# Minibinder mutations against an HTH arsR-type domain-containing protein from Micrococcaceae

Target: MSKQNRGAEAAGGQDGRDGSSDDRVVVKITDPLAIRALAHKVRLEVIDELFSSKRAHTATELAGRFGLTPSAMSYHLRALQKWGYVVRAESIGDGRERYWKAAGDTLTVGSLAGASDLLNSSFIDVTLGTARDRVVRALKYSQEFGEADKPTFEIASSKFLLTKEQSEEFAAEYRALSDRYRALSESAEVGPAVAGARHSYVTMILVPEVPPAGE

Starting binder: MSLLEIFEEFFKNEEPSAEIEKPLKNGISVKIYLEAGKNEYGRLVVLKATAIFTKDGKTREYTLKNSPILDPDEALEFVEIEAERFEEDL

All structures and outcomes here were predicted computationally, and none was tested experimentally.

## The loop leading into binder helix 2

Round 1 introduced Ser67Ala/Leu70Arg/Phe78Leu. Binder Ser67 had hydrogen-bonded to target His76, Leu70 had contacted target Ser122, and Phe78 had packed against target Tyr75. The complex was predicted to form far less readily. The variant could not be placed reliably, so no single mutation could be blamed.

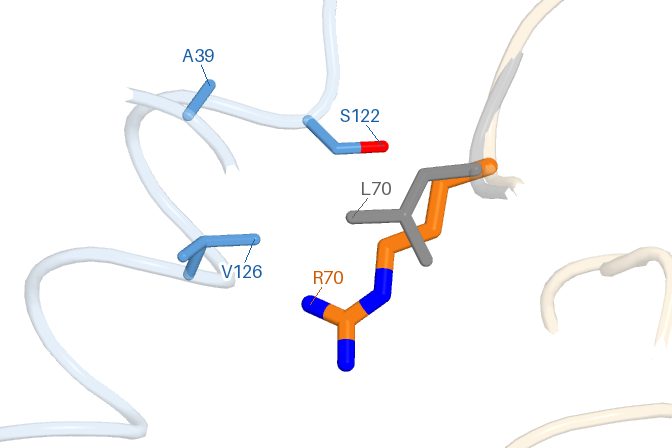
Leu70Arg is overlaid on the earlier pose near target Ala39, Ser122 and Val126, with the old side chain gray, the new one orange and target residues blue. Here and below, any dashes link polar atoms that lie close in one sampled model; the text goes by what most predictions agree on, which may be fewer bonds.

Round 2 changed two of the same loop residues with Ser67Glu/Leu70Trp. This binder was predicted to bind more strongly and became the working design. Glu67 kept the bond to target His76 and added packing there and on Leu68. Trp70 hydrogen-bonded to the target's Ala39 backbone and packed against Ser122 and Val126. The longer reach of both side chains probably helped.

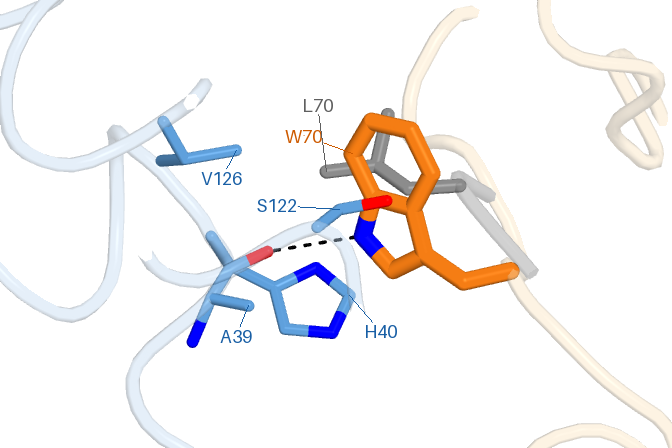
Leu70Trp is shown with target Ala39, His40, Ser122 and Val126.

Round 3, Asp71Glu/Glu74Pro, replaced residues that formed a salt bridge with target Arg36 and a hydrogen bond with target His40, respectively. Binding was expected to be much weaker. Glu71 shifted to target Ser121 and Ser122, while Pro74 only grazed the target. The new contacts apparently did not make up for the old.

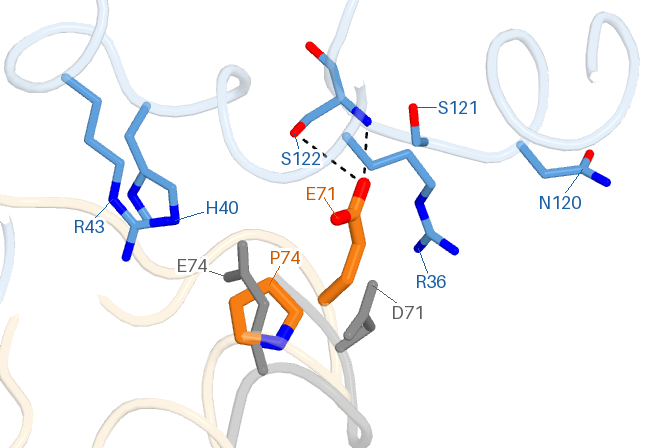
Asp71Glu/Glu74Pro is shown with target Arg36, His40, Arg43, Asn120, Ser121 and Ser122.

## Binder positions 39 to 43 and helix 2

Round 4 tested Glu40Lys/Tyr41Arg/Asp73Glu. Tyr41 had packed on target Asp125 and bonded to its backbone, while Glu40 and Asp73 had only brushed target Arg132 and Arg36. The prediction was a gain in affinity, and the variant became the working design. Arg41 formed a salt bridge with target Asp125, and binder Arg43 moved its hydrogen bond from target Ser122 to the Asn120 backbone. Lys40 and Glu73 made no lasting contact, so the charge pair was the likeliest explanation, though it was not isolated.

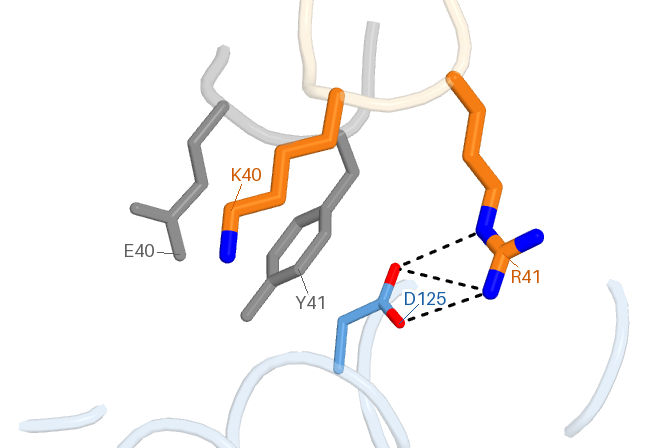
Tyr41Arg/Glu40Lys is shown near target Asp125, with the old binder overlaid on the new pose.

Round 5, Glu74Ser/Phe78Ile/Glu88Ala, altered the helix residues that met target His40, Tyr75 and Arg78, respectively. Predicted binding fell sharply. No dependable binding arrangement emerged, perhaps because a hydrogen bond, ring packing and a salt bridge were disturbed together.

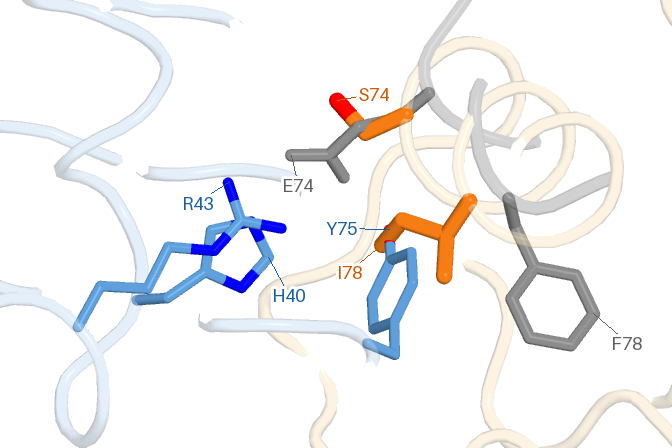
Glu74Ser/Phe78Ile is overlaid on the earlier pose with target His40, Arg43 and Tyr75.

Round 6, Arg41Leu/Pro68Trp, replaced the partner of target Asp125 and a proline lightly touching target His40. The modelled complex formed far less readily. Trp68 made a backbone hydrogen bond to target His40, but uncharged Leu41 scarcely met Asp125. Losing the salt bridge, or proline's restraint on the loop, could have been responsible.

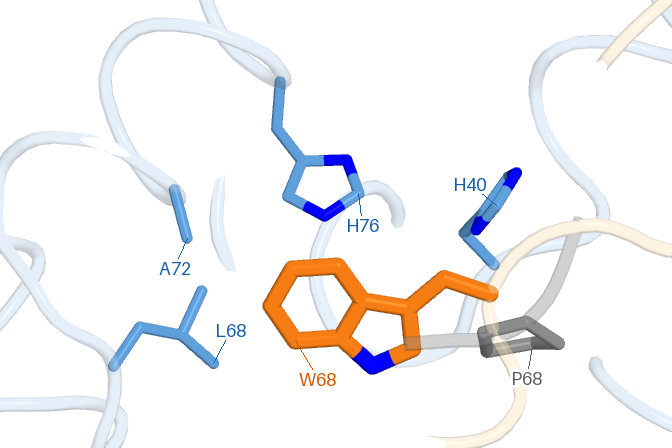
Pro68Trp is shown with target His40, Leu68, Ala72 and His76.

Round 7 applied Asn39His/Arg85Tyr. Asn39 had grazed target Ser122, while Arg85 had hydrogen-bonded to target Ser71 and Ser74 and packed against Arg78. The variant was predicted to bind much less strongly. His39 found no stable partner, Tyr85 kept only the Arg78 packing, and binder Glu88 lost its salt bridge. Arginine's bonds to the serines seemed worth its proximity to another positive charge.

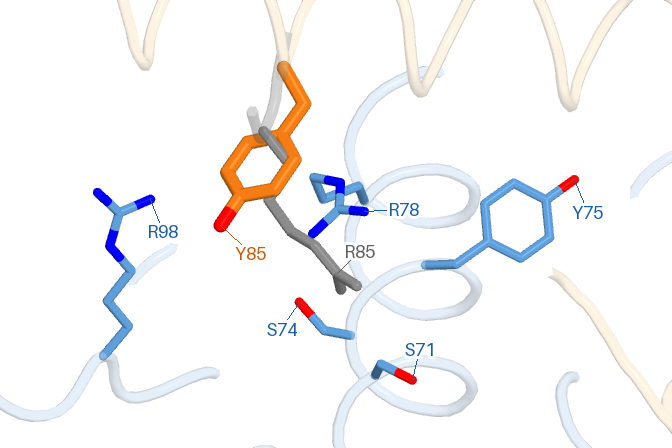
Arg85Tyr is shown with target Ser71, Ser74, Tyr75, Arg78 and Arg98.

Round 8, Arg43His/Phe78Val, changed the residues contacting the target's Asn120 backbone and Tyr75. Computed binding was much weaker. The binder's position was left uncertain; plausibly, histidine lacked the reach of arginine and valine the broad face of phenylalanine.

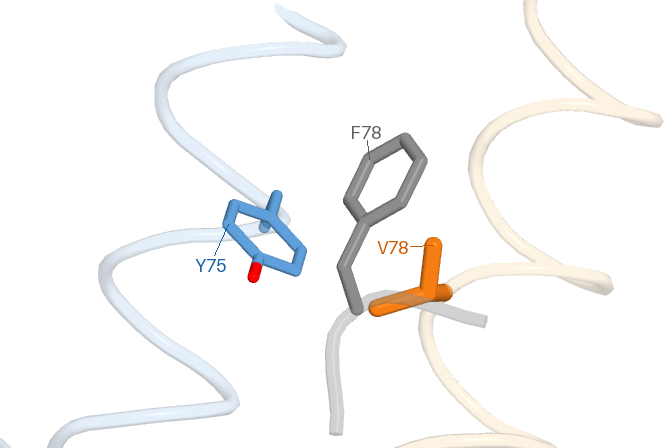
Phe78Val is shown with target Tyr75.

Round 9, Asn39Asp/Arg43Lys/Arg85Phe, revisited the residues beside target Ser122, Asn120 and the Ser71/Ser74 pair. The prediction was a loss in affinity, though a milder one. Asp39 remained peripheral and Lys43 preserved the backbone bond. Phe85, like tyrosine, packed on target Arg78 without bonding to the serines, which again suggested that those bonds mattered.

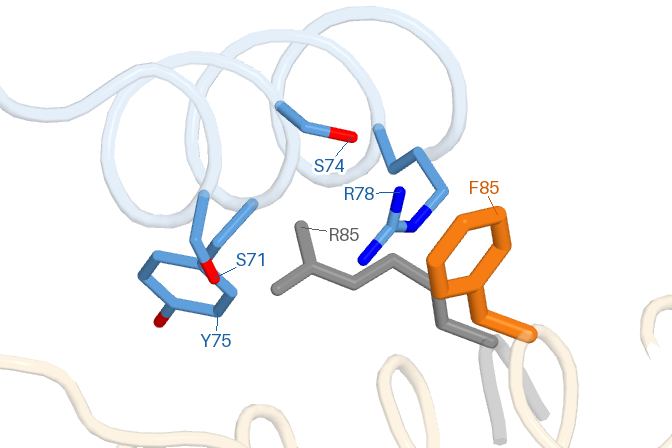
Arg85Phe is shown with target Ser71, Ser74, Tyr75 and Arg78.

## Binder helix 2 and neighbouring contacts

Round 10 introduced Glu67Tyr/Glu77Met/Phe78Ile. Glu67 had contacted target Leu68 and His76, Glu77 had paired with target Lys82 and hydrogen-bonded to Trp83, and Phe78 had rested on target Tyr75. The mutations greatly reduced predicted binding. No trustworthy complex was obtained, possibly because both carboxylates and the ring at position 78 were gone.

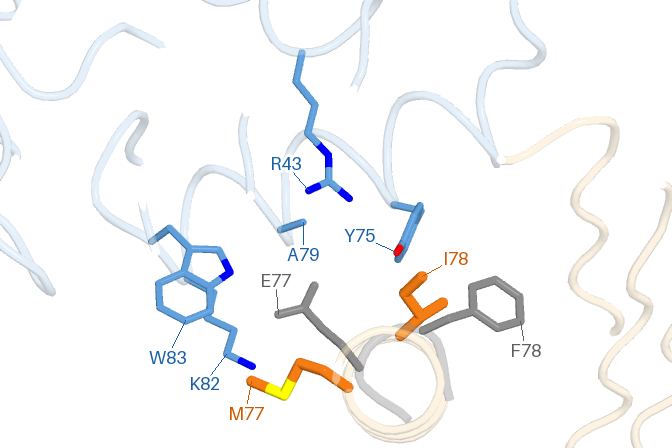
Glu77Met/Phe78Ile is overlaid on the earlier pose with target Arg43, Tyr75, Ala79, Lys82 and Trp83.

Round 11, Tyr62Gln/Glu88Ala, changed a strand residue marginally touching target Ser71 and the partner of target Arg78. The complex was expected to form far less readily. The binder had no well-defined placement. Alanine could not form the salt bridge, although Tyr62 might also have supported the binder's fold.

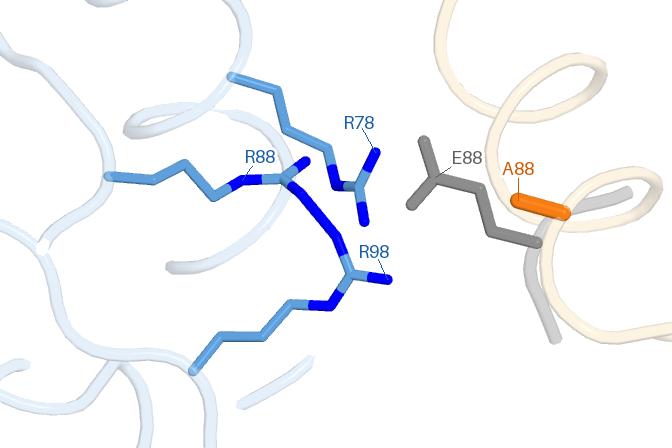
Glu88Ala is overlaid on the earlier pose with target Arg78, Arg88 and Arg98.

Round 12, Asp71Gln/Glu88Tyr, replaced the acids paired with target Arg36 and Arg78. This variant was predicted to bind far less strongly. Its position was again unresolved, consistent with a need for negative charge opposite one or both arginines.

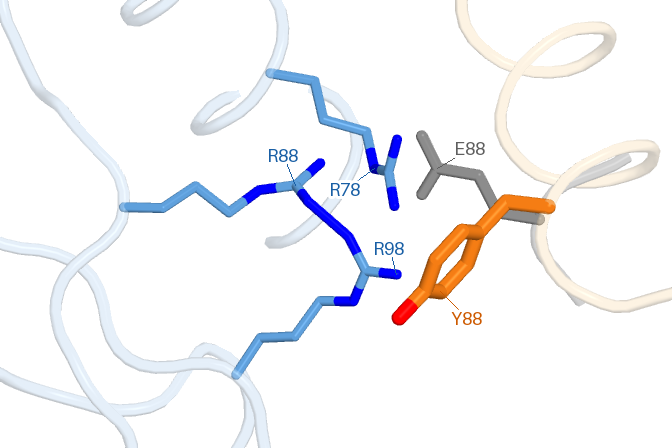
Glu88Tyr is overlaid on the earlier pose with target Arg78, Arg88 and Arg98.

Round 13 tested Arg41Tyr/Glu67Ser/Trp70Lys at the positions contacting target Asp125, Leu68/His76 and Ala39/Ser122, respectively. Binding was expected to be much weaker. Ser67 and Lys70 kept the hydrogen bonds but not the packing, and Tyr41 hardly reached target Asp125. Those bonds alone were apparently insufficient.

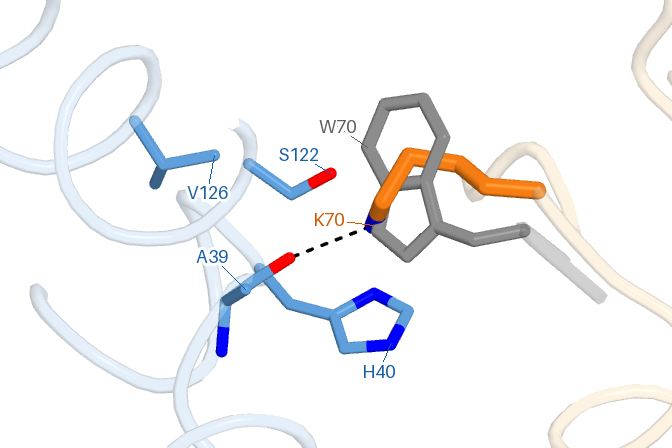
Trp70Lys is shown with target Ala39, His40, Ser122 and Val126.

Round 14, Glu67Asp/Glu82Pro, changed the residue on target Leu68 and His76 and a helix residue packed against target Tyr75. The prediction was a large loss in affinity. Asp67 bonded to target His40 and His76 but lost its packing. Pro82 still met Tyr75, yet binder Arg85 no longer bonded to target Ser71, perhaps because proline distorted the helix.

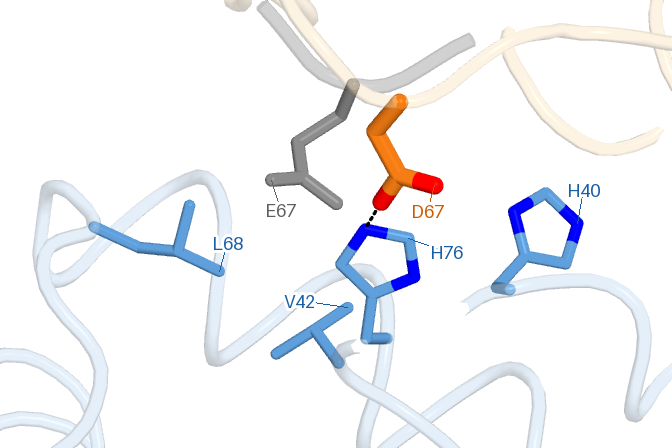
Glu67Asp is shown with target His40, Val42, Leu68 and His76.

Round 15, Glu74Val/Glu82His/Glu88Asp, replaced the glutamates facing target His40, Tyr75 and Arg78. Predicted binding dropped steeply. His82 and Asp88 retained their contacts, but Val74 could not bond to His40. Binder Glu77 also switched from target Lys82 to Arg43, as it had with Pro74. Position 74 was therefore a plausible, unproven cause.

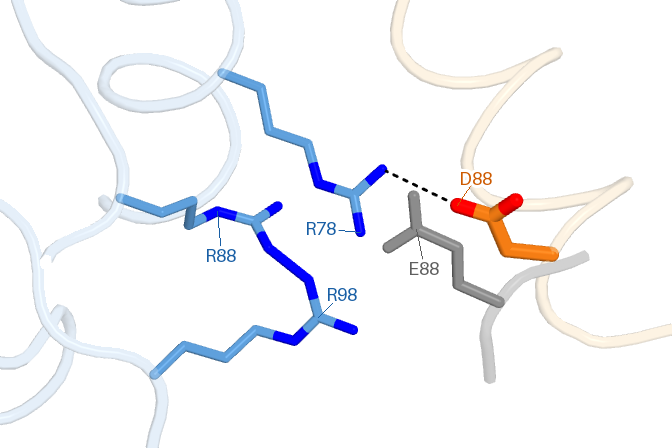
Glu88Asp is shown with target Arg78, Arg88 and Arg98.

## The interface as a whole

The best design came from round 4 and carried Glu40Lys/Tyr41Arg/Ser67Glu/Leu70Trp/Asp73Glu. It had a confidently modelled interface and was predicted to bind far better than the starting binder.

Final binder: MSLLEIFEEFFKNEEPSAEIEKPLKNGISVKIYLEAGKNKRGRLVVLKATAIFTKDGKTREYTLKNEPIWDPEEALEFVEIEAERFEEDL

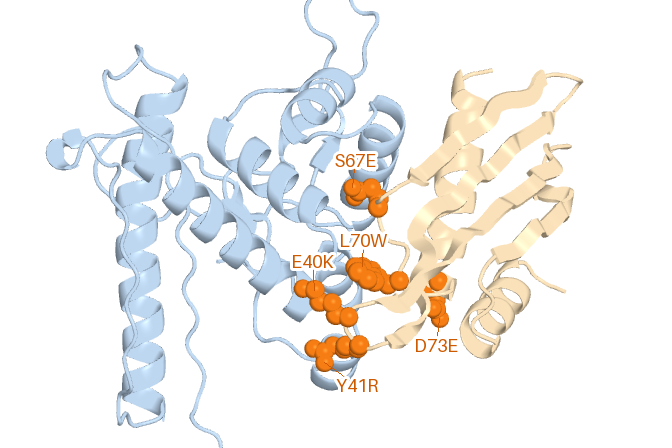
The final complex is shown with the target pale blue, the binder pale orange and side chains differing from the start as orange spheres.

Because mutations always came in groups, preferences at single positions were inferred. The predictions favored binder Leu64, Phe78, Ile81 and Glu82 remaining packed around target Tyr75, with acids facing the surrounding residues: Asp71 at target Arg36, Glu74 at His40, Glu77 at Lys82 and Trp83, and Glu88 at Arg78. They also favored long, basic side chains, with Arg41 at target Asp125, Arg43 at the Asn120 backbone and Arg85 at Ser71 and Ser74. In the loop, they preferred residues that both packed and hydrogen-bonded, namely Glu67 at target Leu68 and His76, and Trp70 at Ala39 and Ser122.

The predictions argued against smaller aliphatic residues at binder position 78, aromatics at 85, neutral residues at 41, 74 or 88, shorter side chains at 67, and proline in helix 2.